A helical surface rich in charged and amide side chains poses a chemical problem: water already suits these groups, so a binder must repay each one it buries with a hydrogen bond, an opposite charge or close packing. Here that surface belongs to a Bacillus protein, a WXG100 family type VII secretion target, and the binder is an antibody Fv. None of these binders has been made or assayed; all structures and outcomes are computed.

Target: MRQMYFNEEHIEAALGRLTNLIIDINKNQERVNDIYNLIQAGWSQNGAGKKAIEDLEYLRKELNHSVNEIETKKQRLRDDWELIKAVDRSYK

Starting design: VH: QVQLVQSGAEVKKPGASVKVSCKAFGYFFTFYNIHWVRQAPGQGLEWVGWIDPDDDETRYAQKFQGRVTMTRDTSISTAYMELSRLRSDDTAVYYCARSHQNPLFLLDSWGQGTMVTVSS VL: DIQMTQSPSSVSASVGDRVTIACQASQYIDYRLNWYQQRPGKAPQLLIYAASRLASGVPSRFSGSGSGTDFTLTINSLQPEDFATYYCQQSYVLPFTFGGGTKLEIK

This is the structural model for those sequences.
């Protein structure tokens, strides 16, 4: 059986970076709202202007899906890490 | 400028229903969840539930399940909370608040609150 | 349901003081802890999110820390406008739940 190796500092840093990524994507969602406002003010809401708004709706949904996927993976990594720490502490 | 404006105070008798509105301004209404949070006089905050205005999906705290209905009208950027079979312990200020549709769920903008008084 | 326990329930302090408010979750909630400030007669306002991040426009005298189950809000050099009630809130599992509040009063 191979001995399992881990570096707590690196694992906690990775989890922190995933949290920061989620926060950064949320900030980008606010930028999508700003772009929406500019298009609404500067472009008629029929034809190409309507299509542009619909494309922004789709982009918002894709960004939201990405955040949900990242959080799911982060949560799994956190859960696995906490289990590993609990097992390690039980052998002391 | 993000703003949530709620309907005015309501006085109801036990057994009645109340419907509170929350109109959103200054942001992409379907991009955020609308939460409802209540506060009984002199008490803390209690989460009632949320609605996703994009697909009309709702989630309610168990104690309100069966008595609360949350709806929205995207054409006027307005969310609603209806509470039925009112009792005196439903007397509270009811707030709407928005969050992103992601795991942070931070309530970053709040309505002014609607006082609902239930008395005989 | 996850119970959120705040302490103290109230605190008297003077302008210029440092105050620390504690919040404990009955279960692990990772970083998903928010803090709200509620001035008398007003709606709550988001103060801190993700345990330690300041909301837009919040002064740097406010800080948050913690992860897992134990969290703190610290206010350095209290100002007159800081006398309010503070609530923590977990956003880890439904139903979202709030602490009982900490009322910060002028001494």
């Amino acid at each position: 059986m191979r001995q399992m190796y881990f570096n707590e500092e690196h694992i906690e840093a990775a989890l922190g970076r995933l949290t920061n990524l989620i926060i950064d994507i949320n900030k980008n969602q606010e930028r999508v709202n700003d772009i929406y406002n500019l298009i609404q003010a500067g472009w008629s809401q029929n034809g190409a202007g309507k299509k542009a708004i619909e494309d922004l709706e789709y982009l918002r949904k894709e960004l939201n899906h990405s955040v949900n996927e990242i959080e799911t993976k982060k949560q799994r990594l956190r859960d696995d890490w906490e289990l590993i720490k609990a097992v390690d502490r039980s052998y002391k | 400028q993000v703003q949530l404006v709620q309907s005015g105070a309501e006085v109801k008798k036990p057994g009645a229903s109340v419907k509170v509105s929350c109109k959103a301004f200054g942001y992409f209404f379907t991009f955020y969840n609308i939460h409802w949070v209540r506060q009984a006089p002199g008490q803390g905050l209690e989460w009632v539930g949320w609605i996703d205005p994009d697909d009309d999906e709702t989630r309610y705290a168990q104690k309100f399940q069966g008595r609360v209905t949350m709806t929205r009208d995207t054409s006027i950027s307005t969310a609603y909370m209806e509470l039925s079979r009112l009792r005196s312990d439903d007397t509270a200020v009811y707030y709407c608040a928005r969050s992103h549709q992601n795991p942070l769920f931070l309530l970053d903008s709040w309505g002014q609150g609607t006082m609902v008084t239930v008395s005989s | 349901d996850i119970q959120m326990t705040q302490s103290p329930s109230s605190v008297s302090a003077s302008v210029g003081d440092r105050v620390t408010i504690a919040c404990q979750a009955s279960q692990y909630i990772d970083y998903r802890l928010n803090w709200y400030q509620q001035r008398p007669g007003k709606a709550p306002q988001l103060l801190i999110y993700a345990a330690s991040r300041l909301a837009s426009g919040v002064p740097s005298r406010f800080s948050g820390s913690g992860s897992g189950t134990d969290f703190t809000l610290t206010i350095n050099s209290l100002q007159p406008e800081d006398f309010a009630t503070y609530y923590c809130q977990q956003s880890y599992v439904l139903p979202f739940t709030f602490g009982g509040g900490t009322k910060l009063e002028i001494k």

Numbering runs sequentially along each chain, not by an antibody scheme. Binder residues are marked heavy or light, and all others are the target's. Each step alters the parent sequence, the best design so far.

Step 1. The starting design has no reliable pose, so its contacts are unknown. If the budget covers only variants that improve binding, does light Arg32Gly + Tyr92Trp qualify?

Result: It doesn't; predicted binding goes down. The pose stays uncertain, leaving no contacts to explain why.

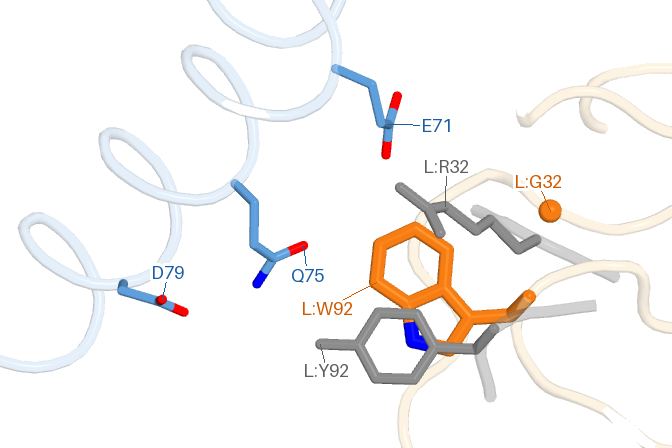
Light Arg32Gly + Tyr92Trp beside target Glu71, Gln75 and Asp79, with old side chains gray, new ones orange and target residues blue. Only one of the repeated predictions is pictured each time, with dashes for its possible hydrogen bonds; the text counts only contacts that most of the models share.

Step 2. With the original contacts still unknown, what is your best estimate: does heavy Phe28Arg + Gln101Pro + light Arg32Glu strengthen, weaken or preserve binding?

Result: Weakens, by this estimate. No trustworthy structure emerges to suggest a cause.

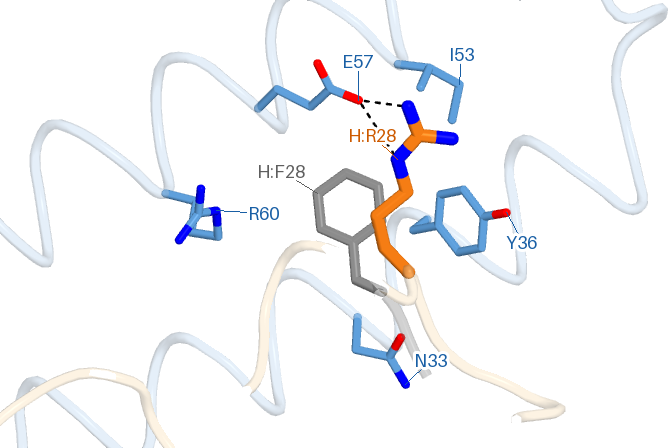
Heavy Phe28Arg beside target Asn33, Tyr36 and Glu57.

Step 3. Would heavy Tyr27Thr + Thr30Met + light Tyr31Lys, at positions with no known partners, hurt how this binder sticks?

Result: Yes, it's predicted to hurt. This variant cannot be placed reliably either.

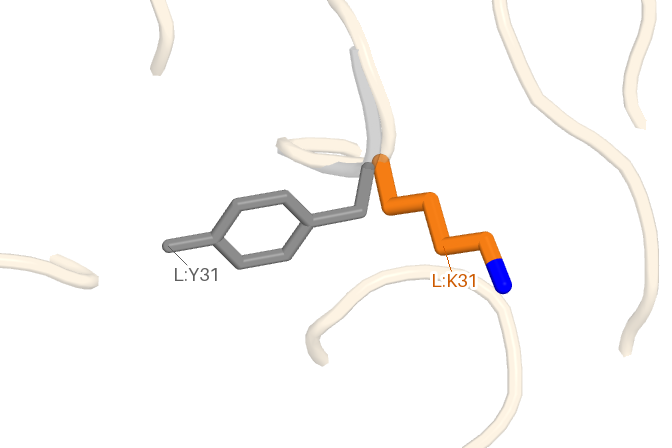
Light Tyr31Lys, with the old binder overlaid on the new pose.

Step 4. What is the binding outcome of heavy Phe28His + light Tyr28Ala + Arg53Gly, again made in the starting design?

Result: No meaningful shift is predicted. The pose remains unresolved, and the parent sequence stays.

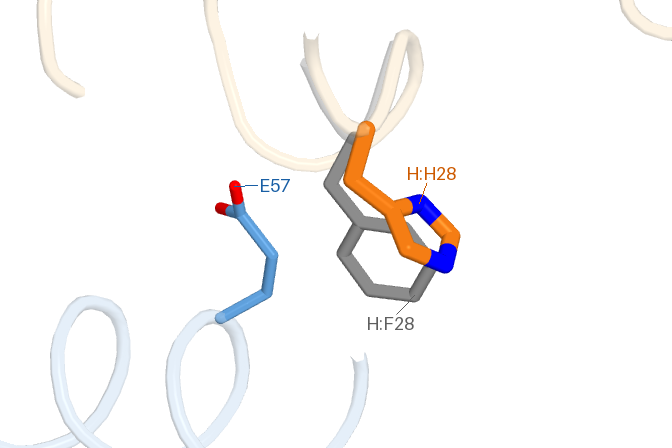
Heavy Phe28His beside target Glu57, with the old binder overlaid on the new pose.

Step 5. Heavy Phe28Arg + Phe31Trp replaces two phenylalanines whose contacts are unknown. Does it qualify as an improvement?

Result: It qualifies; predicted binding goes up, and both changes enter the parent sequence. A credible pose appears. Heavy Trp31 lies against Val32, Asn33, Tyr36, Leu56, Glu57 and Arg60 and hydrogen-bonds to Glu57. Heavy Arg28 packs against and hydrogen-bonds to Tyr36, and forms a salt bridge with Glu57. The indole plausibly anchors the binder by combining a broad face with an NH donor, though the two changes are not separated.

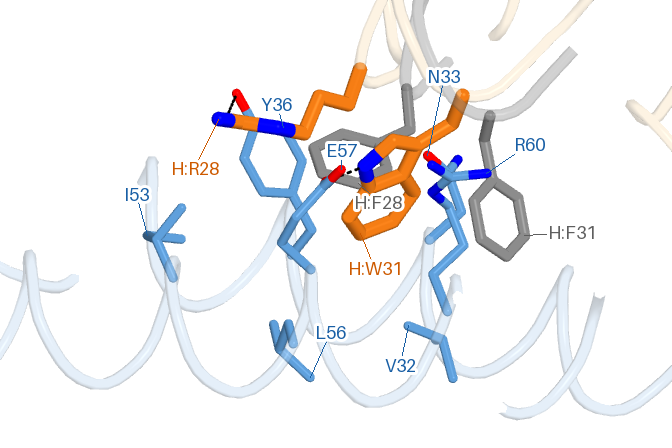
Heavy Phe28Arg + Phe31Trp beside target Val32, Tyr36, Leu56, Glu57 and Arg60.

Step 6. Heavy Trp31 occupies that patch, heavy Arg98 pairs with Glu30, heavy His100 hydrogen-bonds to Asn26 and Glu30, and light Arg53 meets Asn20 and Ile23. Does heavy Trp31Asp + Arg98Lys + His100Ser + light Arg53Trp strengthen, weaken or preserve binding?

Result: Weakens greatly, by this estimate, and the pose becomes uncertain. An aspartate near Glu57 may add repulsion to lost packing, but any of the four changes could contribute.

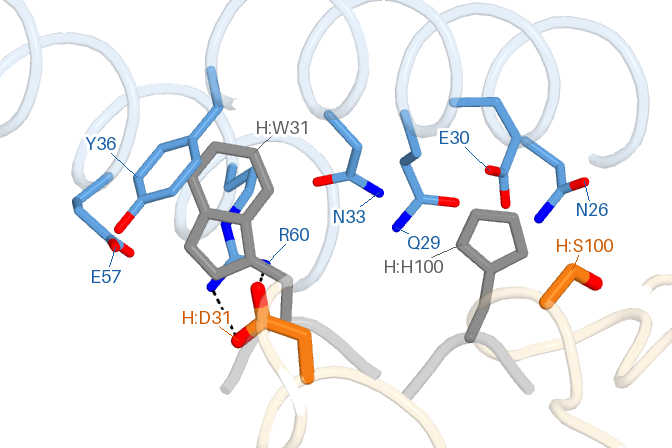
Heavy Trp31Asp + His100Ser beside target Asn26, Glu30, Tyr36 and Glu57.

Step 7. Light Tyr31 rests on Thr19 and hydrogen-bonds to Glu71, while heavy Trp31 sits by Tyr36 and Glu57. Would heavy Trp31Gln + light Tyr31Thr hurt binding?

Result: Yes, it's predicted to hurt badly, leaving no dependable pose. Both replacements can form hydrogen bonds, but probably cannot match the rings' packing.

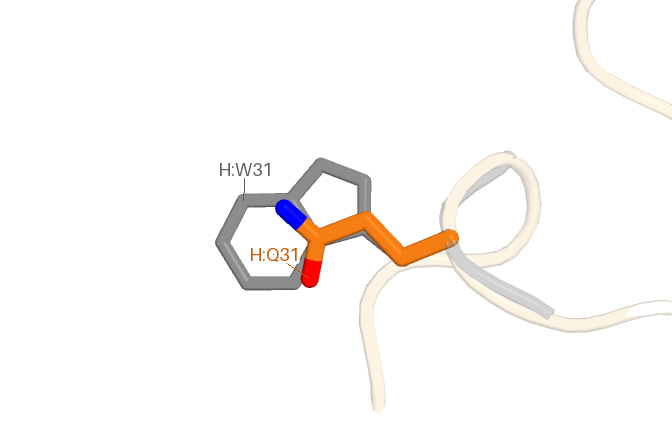
Heavy Trp31Gln, with the old binder overlaid on the new pose.

Step 8. Heavy Arg28 engages Tyr36 and Glu57, whereas light Tyr92 only grazes Gln75. What is the outcome of heavy Arg28Gly + light Tyr92Asn?

Result: A reduction in predicted binding, with no clear pose. Losing the arginine's contacts is a likely cause, though not an isolated one.

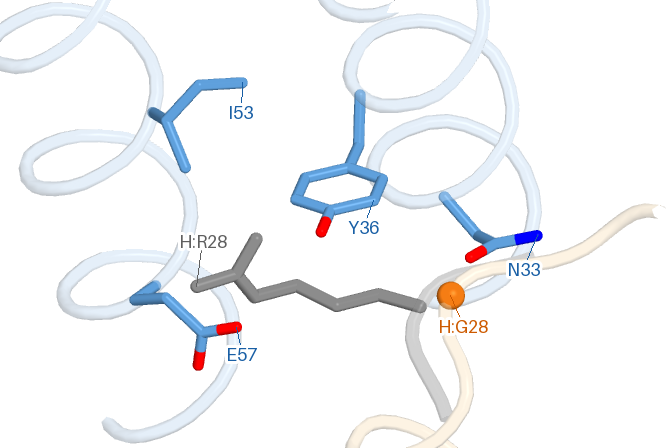
Heavy Arg28Gly beside target Asn33, Tyr36 and Glu57.

Step 9. Heavy Pro103 lies against Val67 and Glu71, heavy Phe105 has no lasting contact, and light Arg32 forms a salt bridge with Glu71. Does heavy Pro103Lys + Phe105Ser + light Arg32Tyr qualify for a budget reserved for improvements?

Result: It qualifies; modelled binding goes up, and all three changes carry forward. Heavy Lys103 packs against Asn68 and Glu71, with a backbone hydrogen bond to Asn68 and another hydrogen bond to Thr72. Light Tyr32 hydrogen-bonds to Glu71, while heavy Asn102 picks up Asn64 and heavy Leu104 reaches Ile23. These gains apparently outweigh the salt bridges lost at light 32 and heavy 28.

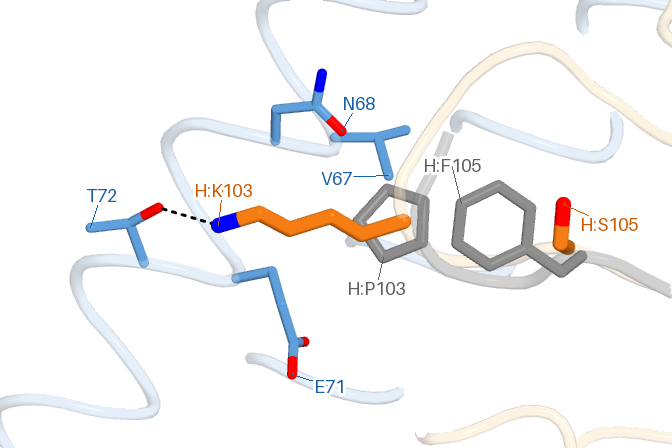
Heavy Pro103Lys + Phe105Ser beside target Val67, Asn68, Glu71 and Thr72.

Step 10. Heavy Asp108 sits near the likewise negative Glu30, and light Arg53 hydrogen-bonds to Asn20 and rests on Ile23. Does heavy Asp108Asn + light Arg53His strengthen, weaken or preserve binding?

Result: Strengthens, by this estimate, and both changes are kept. Light His53 retains the arginine's contacts, heavy Asn108 just brushes Glu30, and heavy Tyr32 now packs against Glu30. Relief of charge repulsion is the likeliest explanation.

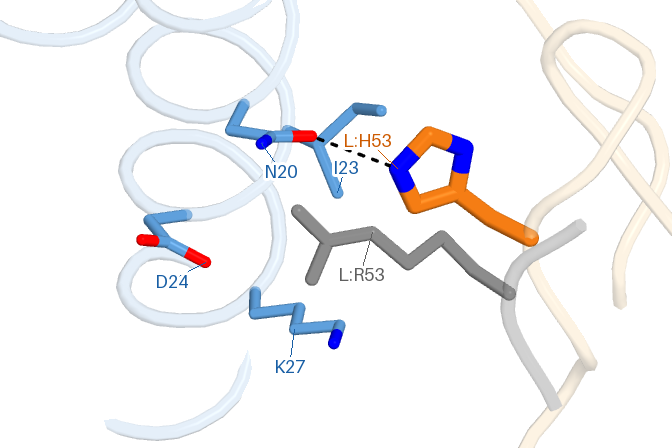
Light Arg53His beside target Asn20, Ile23, Asp24 and Lys27.

Step 11. Heavy Arg28 hydrogen-bonds to Tyr36, heavy Trp31 to Glu57 and light Tyr32 to Glu71; light Val93 has no stable partner. Would heavy Arg28Met + Trp31Phe + light Tyr32Ala + Val93Ser hurt binding?

Result: Yes, it's predicted to hurt severely. All three hydrogen bonds disappear, heavy Phe31 reaches only Glu57 and Arg60, and light Ala32 loses touch with the target. Nonpolar replacements seem unable to satisfy these partly polar patches.

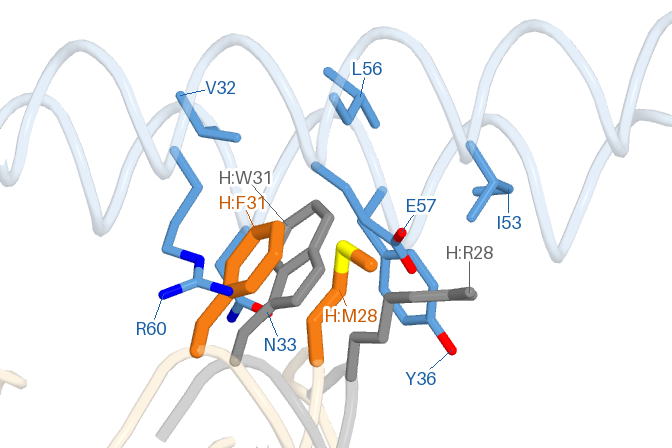
Heavy Arg28Met + Trp31Phe beside target Tyr36, Glu57 and Arg60.

Step 12. Heavy His100 rests on Asn26, heavy Gln101 hydrogen-bonds to Arg60, heavy Leu106 makes no lasting contact, and light Tyr28 skims Gln75 and Arg78. What is the outcome of heavy His100Leu + Gln101Pro + Leu106Pro + light Tyr28Gln?

Result: An improvement in predicted binding, so all four join the parent sequence. Heavy Leu100 covers Asn26 and Gln29, and heavy Pro101 meets Asn64 through packing and a backbone hydrogen bond. Light Gln28 lies along Arg78 and hydrogen-bonds to Glu82. New salt bridges link heavy Lys103 to Glu71 and light Asp30 to Arg78. The prolines may help shape the loop, although heavy Gln101Pro also appears in the weaker variant of step 2.

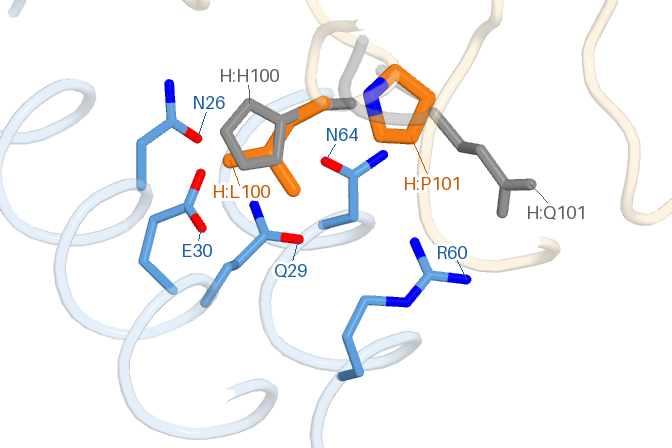
Heavy His100Leu + Gln101Pro beside target Asn26, Gln29, Arg60 and Asn64.

Step 13. Heavy Leu100 touches Asn26 and Gln29, and light Tyr92 now packs against and hydrogen-bonds to Gln75. Does heavy Leu100Phe + light Tyr92Ile qualify as an improvement?

Result: It doesn't; computed binding goes down. Heavy Phe100 adds contact with Glu30, but light Ile92 lets go of Gln75. Heavy Arg28 also loses its hydrogen bond to Tyr36, and heavy Lys103 its salt bridge. The extra packing probably cannot repay these polar losses.

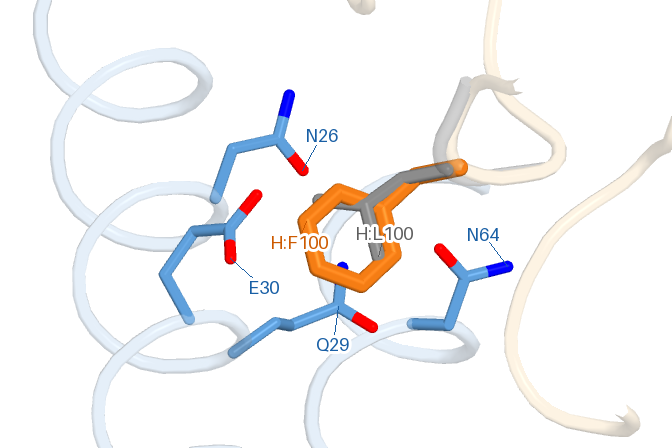
Heavy Leu100Phe beside target Asn26, Gln29 and Glu30.

Step 14. Heavy Tyr32 hydrogen-bonds to Glu30 and packs against it and Asn33; light Tyr32 hydrogen-bonds to Glu71 and Lys74. Does heavy Tyr32Arg + light Tyr32Phe strengthen, weaken or preserve binding?

Result: Weakens sharply, by this estimate. Heavy Arg32 gains a salt bridge with Glu30 and a hydrogen bond to the Gln29 backbone, but lacks the ring's packing. Light Phe32 still touches Glu71, without either hydrogen bond. Either loss could outweigh the new charge pair.

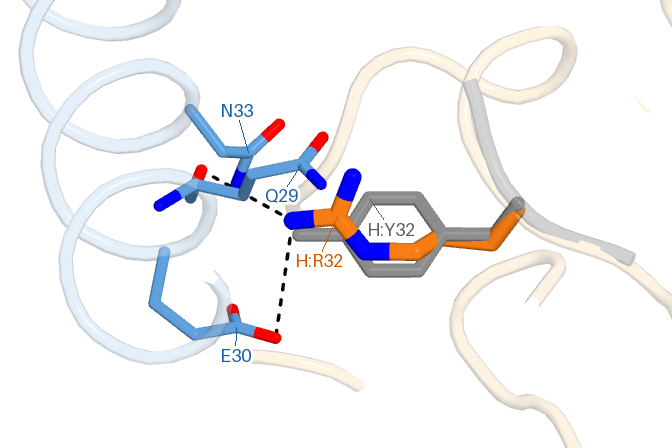
Heavy Tyr32Arg beside target Gln29, Glu30 and Asn33.

Step 15. Heavy Trp31 holds its usual patch, heavy Asp54 pairs with Lys61 but lies near Glu57, and light His53 meets Asn20 and Ile23. Would heavy Trp31Tyr + Asp54Tyr + light His53Thr hurt binding?

Result: Yes, it's predicted to hurt. Heavy Tyr31 loses Tyr36, Leu56 and the hydrogen bond to Glu57, while light Thr53 only grazes Ile23. Heavy Tyr54 packs against Glu57 and Lys61 and hydrogen-bonds to the latter, apparently too little to compensate.

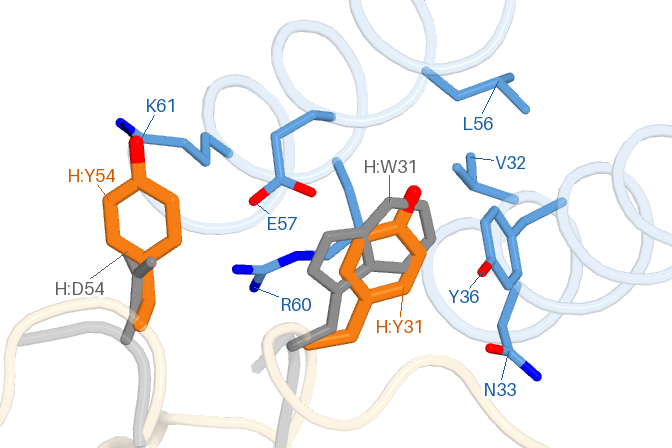
Heavy Trp31Tyr + Asp54Tyr beside target Tyr36, Leu56, Glu57 and Lys61.

The best design comes from step 12 and also carries the changes from steps 5, 9 and 10. It is predicted to bind far better than the start, through a confidently modelled interface.

Final design: VH: QVQLVQSGAEVKKPGASVKVSCKAFGYRFTWYNIHWVRQAPGQGLEWVGWIDPDDDETRYAQKFQGRVTMTRDTSISTAYMELSRLRSDDTAVYYCARSLPNKLSPLNSWGQGTMVTVSS VL: DIQMTQSPSSVSASVGDRVTIACQASQQIDYYLNWYQQRPGKAPQLLIYAASHLASGVPSRFSGSGSGTDFTLTINSLQPEDFATYYCQQSYVLPFTFGGGTKLEIK

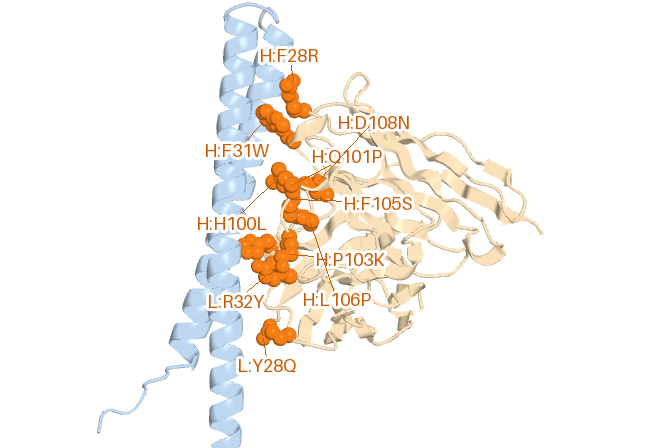
The whole final complex, with the target pale blue, the binder pale orange and side chains that differ from the start as orange spheres.

Against this target, the predictions favor side chains that both pack and hydrogen-bond: tryptophan at heavy 31 for the patch around Tyr36, Leu56 and Glu57, arginine at heavy 28 for Tyr36, and tyrosines at heavy 32, light 32 and light 92 for Glu30, Glu71 and Gln75. Light His53 and light Gln28 play similar roles near Asn20 and Glu82. They also favor nonpolar packing from heavy Leu100, Pro101 and Leu104, and complementary charges: heavy Arg98 for Glu30, heavy Lys103 for Glu71, and light Asp30 for Lys74 and Arg78.

They argue against shrinking heavy Trp31, replacing those tyrosines, or leaving an acid beside Glu30. Because every step combines changes, each preference for a single residue remains an inference.